# Minibinder design against MacB

The target was the macrolide export ATP-binding/permease protein MacB from Bacillota, possibly a single domain of it.

Target sequence: MFQQYYLLPNLNVDKNVKMGADLVGNREYKQIIEAVGLNDKTDKFPSELSGGEQQRVSVARALAKKPKVLFLDEPTGALDEETGRLILDYIFKLHKKLHFTIIMVTHNTNIADMANTVIKMNSGKVVESYSNREQKSAYVIGW

Starting binder: MPLADLFSPGNFVAADPLAPPDFERQVRYARRVMRGRSAEERRGIRRVVRQVASHAAENGPRMFVLLQDLDGELLFAAMVLAADEVRRRQ

Predicted structure:
């Protein structure tokens, strides 16, 4: 479940994303808002957004800092299959376009097929580690 | 419990190498978490951190890593330490 406390409720979409961008002087953060498909909602506040839209604002704010690594903790855990595949496909395309590393945590083993490298842990121990020769799209994996 | 607020609610945690002083506090917290864990758990997390950093250095920024069955505190620590190591190698 993506929670509103990742977004500042008193700031609209533009200002939430700008806050991340200002930390690194990113003057092109509005292009990230466009890339996440929220160009028509920049003046909206978090309470006026769907859960999926709030998630996209959160991703945009994180990417506005131009990170080398983006961590995703159960990014589809609160989503149905159709919405989950849309979000994963979206994140994957941004990853390819903007060239940042994703570290994703999930209990959904089907999503592992999208990764370059999979590390499975149990009780703090690595029990399996392997690399995929090819990353599958969000629409080819199981659910 | 200020770090618990960074820790408990997130489906998104962005460990950003260009982040302001908060990242350094996250790293210090992550190291404290690791000191409280068993040697076996520490070895597992160090292996994850090393694999993430090495893969990123060799192949560029295209790696997905799935971490399962960690409690939330250890997961956060692992993610922060992995991001820190990637940042240091670049």
């Amino acid at each position: 479940m993506f929670q509103q406390y990742y977004l500042l409720p008193n700031l609209n979409v533009d200002k939430n994303v700008k806050m991340g961008a200002d930390l690194v002087g990113n003057r092109e953060y509005k292009q990230i808002i466009e890339a996440v498909g929220l160009n028509d909602k920049t003046d909206k506040f978090p309470s006026e957004l769907s859960g999926g839209e709030q998630q996209r604002v959160s991703v945009a704010r994180a990417l506005a800092k131009k990170p080398k690594v983006l961590f995703l903790d159960e990014p589809t855990g609160a989503l149905d299959e159709e919405t989950g595949r849309l979000i994963l496909d979206y994140i994957f395309k941004l990853h390819k376009k903007l060239h940042f590393t994703i570290i994703m945590v999930t209990h959904n083993t089907n999503i592992a097929d999208m990764a370059n490298t999979v590390i499975k842990m149990n009780s703090g121990k690595v029990v399996e580690s392997y690399s995929n020769r090819e990353q599958k799209s969000a629409y080819v994996i199981g659910w | 419990m200020p770090l618990a607020d960074l820790f408990s609610p997130g489906n998104f945690v962005a460990a950003d190498p260009l982040a302001p002083p908060d990242f350094e506090r996250q790293v210090r917290y992550a190291r404290r978490v690791m000191r409280g864990r068993s040697a076996e758990e520490r070895r597992g997390i160090r292996r994850v951190v090393r694999q993430v950093a090495s893969h990123a250095a060799e192949n560029g920024p295209r790696m997905f890593v799935l971490l399962q069955d960690l409690d939330g505190e250890l997961l956060f620590a692992a993610m922060v330490l992995a991001a820190d190591e990637v940042r240091r190698r670049q």

All structures here were computed rather than measured, so every effect on binding is a prediction.

## 1. Binder positions 40 and 66

Isoleucine in place of Glu40 and glutamine in place of Leu66 gave a binder predicted to be looser than the parent sequence, here the starting binder. Glu40 had formed a salt bridge with target Lys125, and Leu66, in the second strand, had paired backbones with target Met104. The variant had no reliable pose, so the lost charge and the more polar strand remained only possible causes.

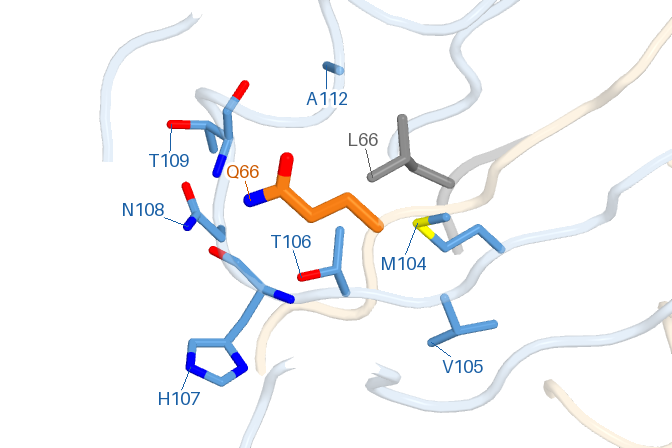
Glutamine in place of Leu66, overlaid on the earlier pose near target Met104 and Val105, with the old side chain gray, the new one orange and target residues blue. Dashes in these pictures mark polar contacts in a single prediction; only those that persist from model to model count as bonds in the text.

## 2. Binder positions 14 and 69

Grafting arginine in place of Ala14 and threonine in place of Asp69 onto the parent sequence left its predicted grip about the same. First-strand position 14 traded target Ala62 for Phe71, and loop residue Thr69 hydrogen-bonded to target His107. Binder Asp16 lost target Lys65, perhaps offsetting the gains. Neither mutation was kept.

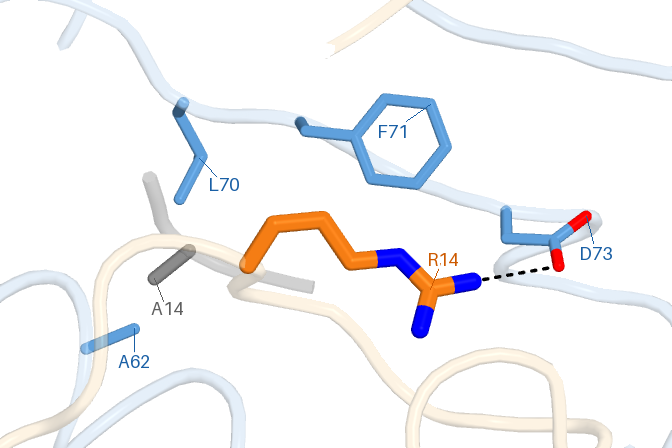
Arginine in place of Ala14, with target Ala62 and Phe71.

## 3. Binder positions 47 and 79

In predicted binding, the variant with glutamate in place of Arg47 and phenylalanine in place of Met79 was greatly improved. Position 47, in the second helix, still lay against target Val126. In the third helix, Phe79 kept methionine's contacts with target Phe71 and Val105 and added Ile103, plausibly filling this hydrophobic patch better. The pose also shifted, bringing binder Leu66 against target Met121, and neither mutation could be credited alone. Both entered the parent sequence.

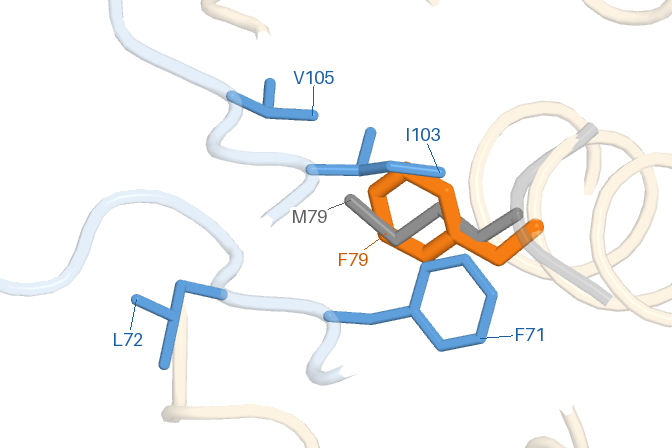
Phenylalanine in place of Met79, with target Phe71, Ile103 and Val105.

## 4. Binder positions 6 and 79

The variant with alanine in place of Leu6 and leucine in place of Phe79 was likely to bind about as well as the parent sequence, which was retained. Loop position 6 made no lasting contact in either form. Leu79 reached the same target Phe71, Ile103 and Val105 as phenylalanine, suggesting that this patch did not require an aromatic ring.

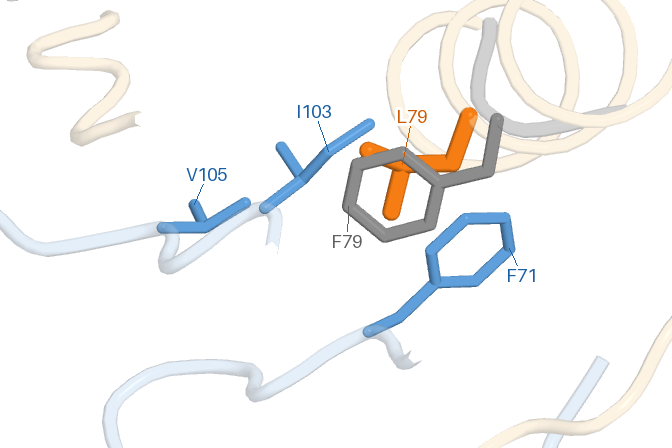
Leucine in place of Phe79, with target Phe71, Ile103 and Val105.

## 5. Binder positions 5 and 44

Leucine in place of Asp5 and tyrosine in place of Gly44 produced a much looser binder in the prediction. Position 5 lost its faint contact with target Arg61. Gly44, in the second helix, had grazed target Met121 and Gly124, whereas tyrosine pressed against them. The binder took a different pose, perhaps because the original one had no room for the ring.

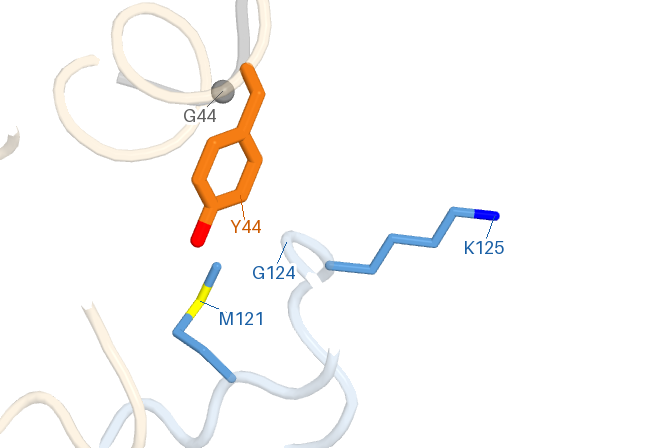
Tyrosine in place of Gly44 near target Met121 and Gly124, with the old binder overlaid on the new pose.

## 6. Binder positions 13 and 69

Introducing arginine in place of Val13 and histidine in place of Asp69 sharply loosened the modeled grip. Both old residues had only brushed the target. Arg13 paired backbones with target Phe71 and His69 rested on target His107, but the pose shifted and binder Leu66 left target Met121. These contacts did not clearly explain so large a drop.

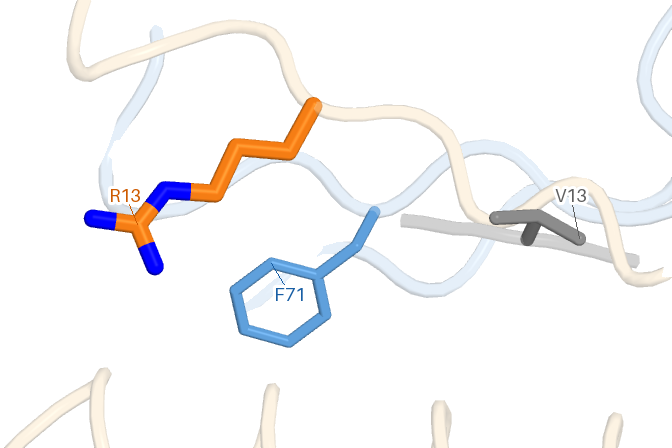
Arginine in place of Val13 beside target Phe71, with the old binder overlaid on the new pose.

## 7. Binder positions 52 and 72

Predicted binding was severely impaired with lysine in place of Val52 and glutamate in place of Gly72. Val52, in the second helix, had sat against target Ile103, while Gly72, in the third, had no stable contact. No dependable pose emerged. Burying a long, charged side chain against isoleucine would be costly, though Glu72 may also have contributed.

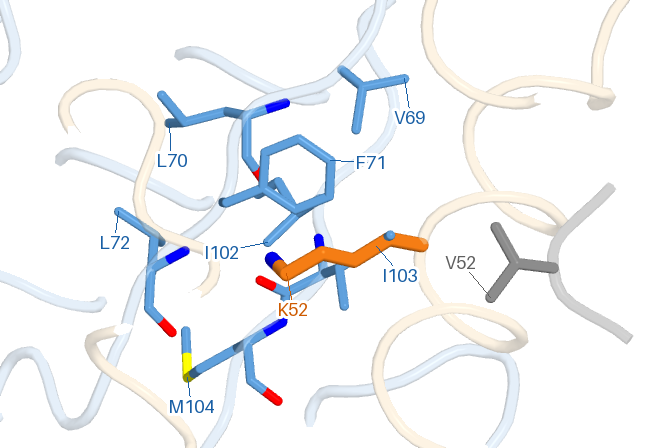
Lysine in place of Val52, overlaid on the earlier pose near target Ile103.

## 8. Binder positions 4 and 52

The variant with methionine in place of both Ala4 and Val52 was expected to bind less avidly than the parent sequence. Loop position 4 stayed off the target. Met52 kept target Ile103 and reached Ile119, with a shift in pose. Together with the lysine result, this suggested that the site preferred a compact hydrophobic residue.

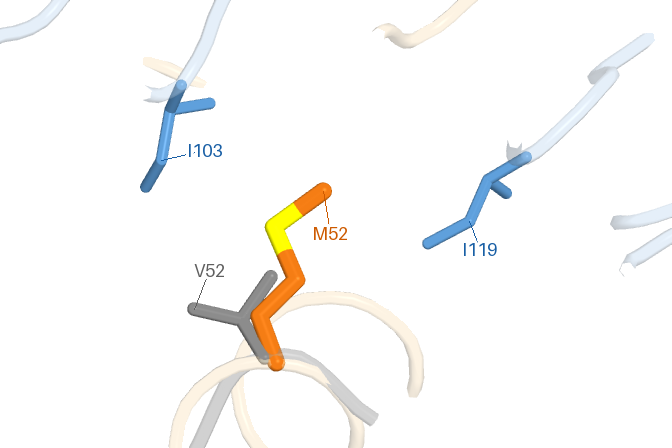
Methionine in place of Val52, with target Ile103 and Ile119.

## 9. Binder positions 47 and 75

With glutamine in place of Glu47 and alanine in place of Leu75, the computed result was a looser binder. Gln47 maintained the contact with target Val126. Leu75, in the third helix, had covered target Val105, which alanine scarcely reached. Lost hydrophobic packing was a plausible cause, although the charge at 47 and the pose changed too.

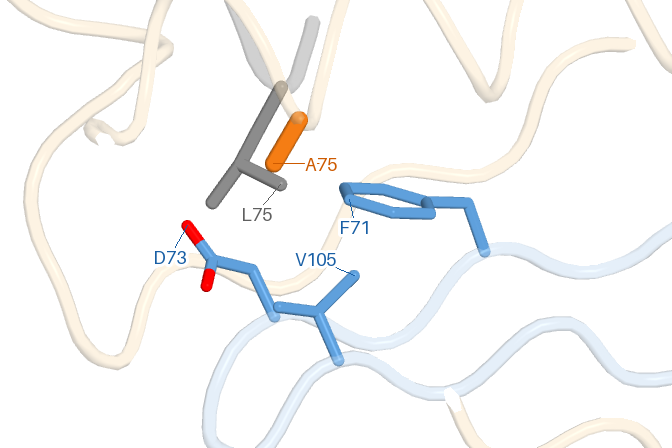
Alanine in place of Leu75, with target Phe71 and Val105.

## 10. Binder positions 12 and 83

Placing alanine instead of Phe12 and phenylalanine instead of Ala83 greatly weakened the predicted grip. Ala12 touched target Val59, where Phe12 had lacked a steady partner. Third-helix position 83 moved from target Phe71 to Val69. Binder Glu40 lost target Lys125, and binder Gln51 and Leu66 lost target Ile119, possibly because the added bulk displaced the binder.

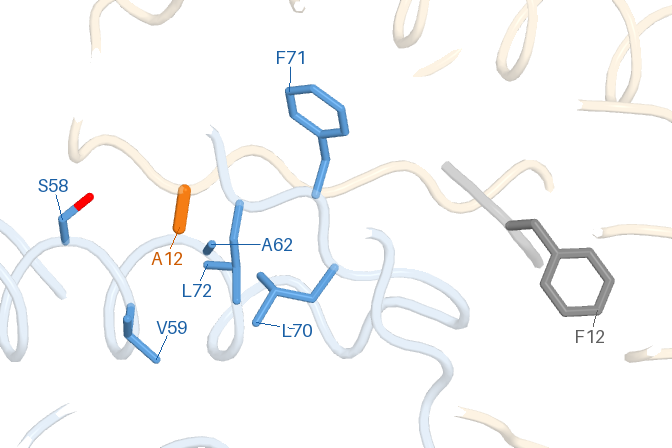
Alanine in place of Phe12 near target Val59, with the old binder overlaid on the new pose.

## 11. Binder positions 61 and 63

Modeled binding was impaired by lysine in place of Pro61 and arginine in place of Met63. Loop residue Pro61 had rested on target His99 and Phe100, which lysine abandoned. Second-strand Met63 had nestled among target His95, Ile102, Met104, Met114 and Ala115. In a shifted pose, arginine instead met target Thr101 and Asn116 and hydrogen-bonded to Thr117. Charge probably suited these largely nonpolar sites poorly.

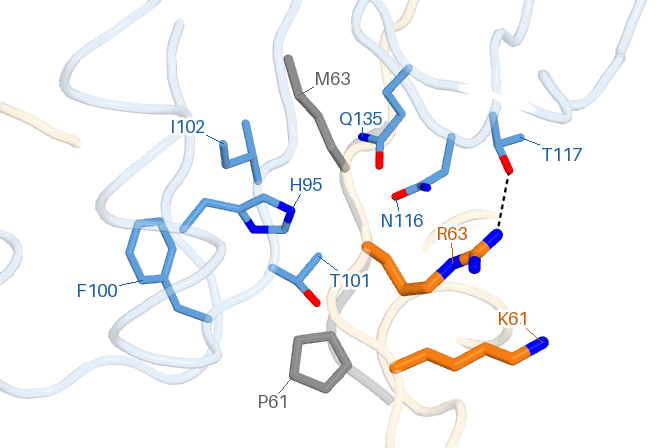
Arginine in place of Met63 and lysine in place of Pro61, with target His95, Phe100, Ile102 and Thr117.

## 12. Binder positions 14 and 67

The variant with asparagine in place of Ala14 and glutamine in place of Leu67 was predicted to bind about as well as the parent sequence, and was not kept. Asn14 leaned more fully on target Phe71. Second-strand Gln67 exchanged leucine's packing on target Thr106, Thr109, Val118 and Lys120 for a hydrogen bond to the backbone of Asn108. Backbone pairing with target Ile119 and Met121 survived a pose shift, which may explain the tolerance.

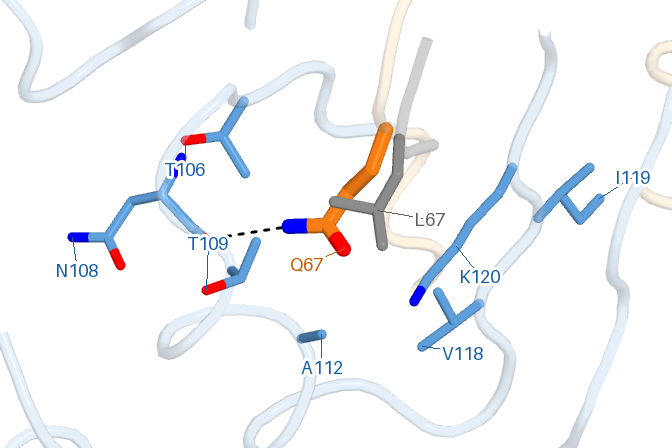
Glutamine in place of Leu67, with target Asn108, Val118 and Ile119.

## 13. Binder positions 5 and 68

Phenylalanine in place of Asp5 and tyrosine in place of Gln68 yielded a far looser predicted binder. Phe5 found target Val69. Loop position 68 still touched target Val105 and Met121, but its backbone bond moved from target His107 to Thr106. As the pose shifted, binder Leu66 left target Met121 and binder Leu75 left target Val105, so the rings may have disrupted existing packing.

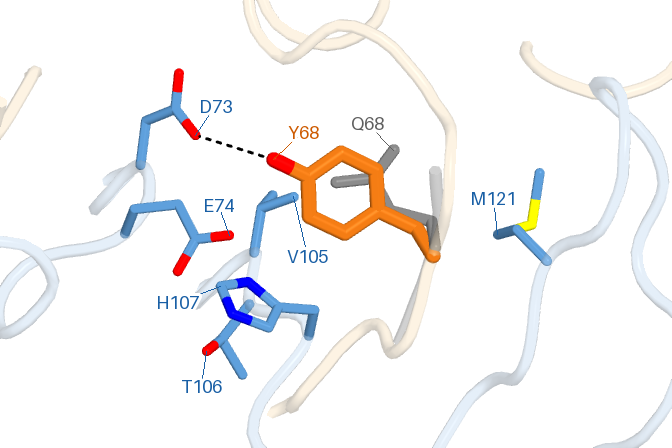
Tyrosine in place of Gln68, with target Val105, Thr106, His107 and Met121.

## 14. Binder positions 6 and 7

Grafting tyrosine in place of both Leu6 and Phe7 onto the parent sequence improved its predicted grip. Neither loop residue had held the target steadily, and position 6 still did not. Tyr7 lay against target Phe71 and Asp73 and hydrogen-bonded to Asp73, as its added hydroxyl would allow. Binder Gly10 also bonded to target Asp73, and binder Asn11 met target Tyr5. Tyr7 seemed the likelier contributor, but was not tested alone. Both mutations were carried forward.

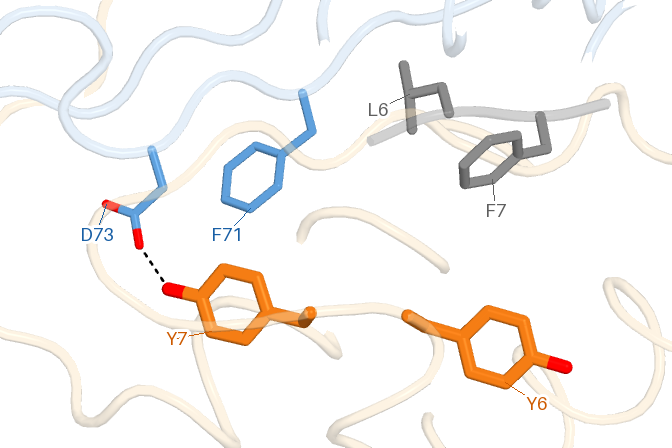
Tyrosine in place of Phe7 and Leu6 near target Phe71 and Asp73, with the old binder overlaid on the new pose.

## 15. Binder positions 7 and 83

In the model, binding was strongly impaired with tryptophan in place of Tyr7 and isoleucine in place of Ala83. Trp7 left target Phe71 and Asp73 for Val69, which position 83 no longer touched. Binder Ser8, Gly10 and Asn11 lost contacts too, suggesting that the loop had come unanchored without the tyrosine.

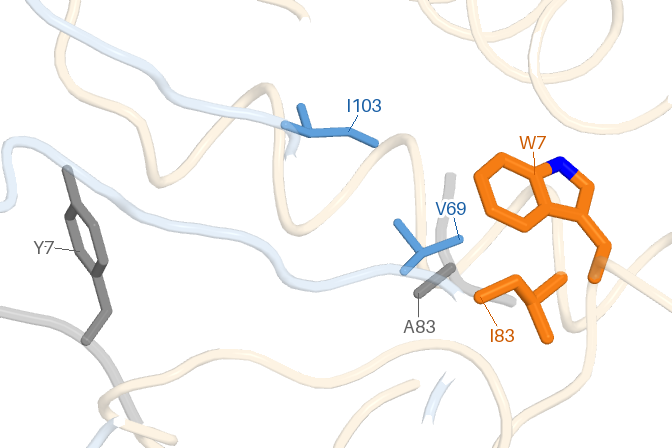
Tryptophan in place of Tyr7 and isoleucine in place of Ala83 near target Val69, with the old binder overlaid on the new pose.

## 16. Binder positions 62 and 83

The variant with phenylalanine in place of Arg62 and arginine in place of Ala83 was likely to bind far less avidly. Loop position 62 kept its backbone bonds to target Thr101 and Ile102 and its contact with Asn116. Arg83 lost target Val69, and binder Tyr7 lost target Phe71. Every larger residue tried at 83 accompanied a steep decline, hinting at limited space, though each came with another mutation.

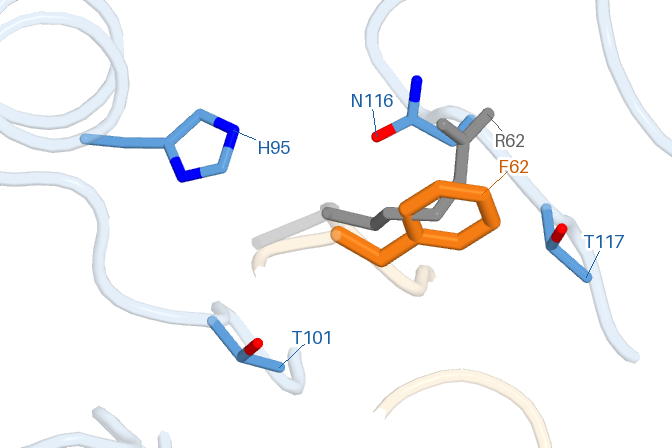
Phenylalanine in place of Arg62, with target Thr101 and Asn116.

## 17. Binder positions 64 and 66

Arginine in place of Phe64 and phenylalanine in place of Leu66 made a binder computed to be much looser. Both strand positions kept their backbone pairing. However, Arg64 lost phenylalanine's packing on target Thr101 and Thr117, and Phe66 traded target Val105 for Ile103. Binder Tyr7 and Gln51 also lost contacts. Strand pairing apparently needed well-fitted side chains as well.

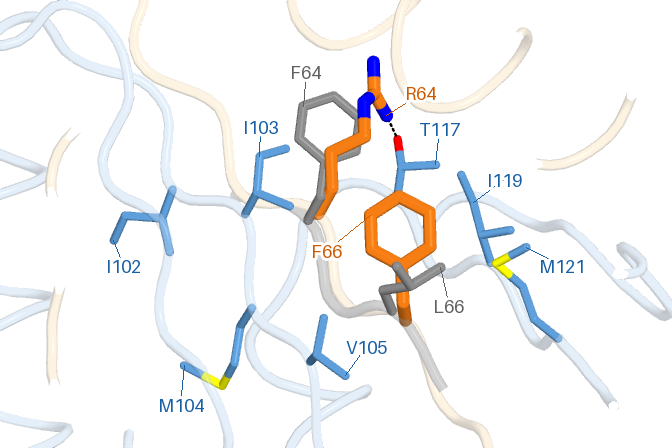
Phenylalanine in place of Leu66 and arginine in place of Phe64, with target Ile103, Met104, Val105 and Thr117.

## 18. Binder positions 12 and 62

Introducing leucine in place of Phe12 and tyrosine in place of Arg62 loosened the expected grip. Position 12 remained marginal near target Phe71 and Leu72. Tyr62 gained a hydrogen bond to target Thr117 but lost the backbone bond to Thr101. As with phenylalanine at 62, binder Met63 lost target His95, so a ring here may have disturbed its neighbor.

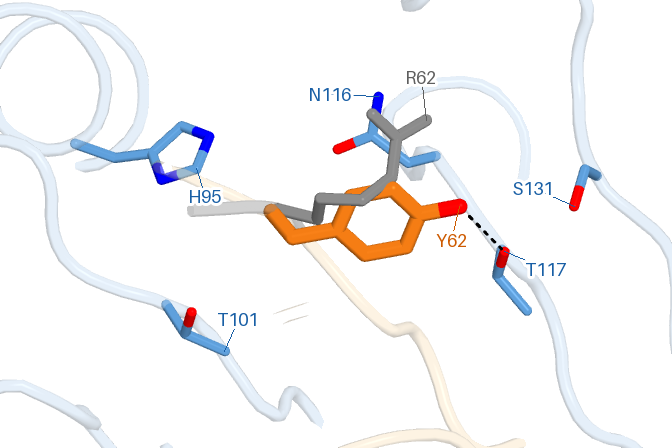
Tyrosine in place of Arg62, with target His95, Thr101 and Thr117.

## 19. Binder positions 69 and 79

Predicted binding was heavily impaired with glutamate in place of Asp69 and asparagine in place of Phe79. In the current parent sequence, Asp69 had touched target Asn122 and hydrogen-bonded to the backbone of Ser123, and the longer glutamate did neither. Asn79 kept target Phe71 but lost Val69. A small polar residue probably served this patch worse than phenylalanine or leucine, though either mutation could have contributed.

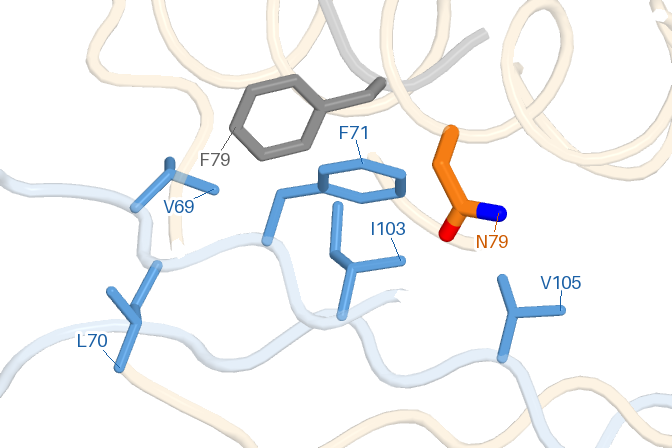
Asparagine in place of Phe79, with target Val69 and Phe71.

## The resulting binder

The best sequence came from design 14, with tyrosine in place of Leu6 and Phe7, glutamate in place of Arg47 and phenylalanine in place of Met79. It was predicted to bind far better than the starting binder, with a confidently modeled interface.

Final binder: MPLADYYSPGNFVAADPLAPPDFERQVRYARRVMRGRSAEERRGIREVVRQVASHAAENGPRMFVLLQDLDGELLFAAFVLAADEVRRRQ

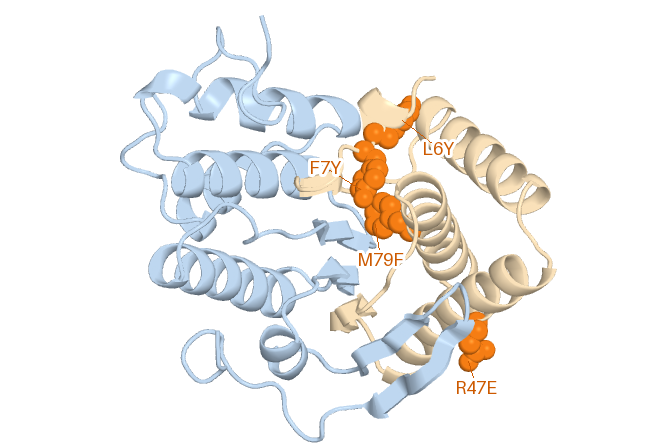
The final complex, with the target pale blue, the binder pale orange and side chains that differ from the start as orange spheres.

## What the predictions favored

The predictions favored a binder strand, with its lead-in at 62 and running to 67, paired with target Ile102 and Met104 on one side and Asn116 to Met121 on the other. Nonpolar binder residues Pro61, Met63, Phe64 and Leu66 supported it, while position 67 tolerated glutamine.

On the binder's helices, the favored residues were compact Val52 against target Ile103, Leu75 against target Val105, and phenylalanine or leucine at 79 against target Phe71. Polar anchors lay at the edges: binder Tyr7 on target Asp73, binder Glu40 on target Lys125, and binder Asp69 near target Ser123.

The predictions argued against charged or polar residues at the main hydrophobic contacts, bulk at binder positions 44 and 83, and rings at 62, 66 and 68. Because mutations always came in pairs, each of these single-position preferences remained an inference.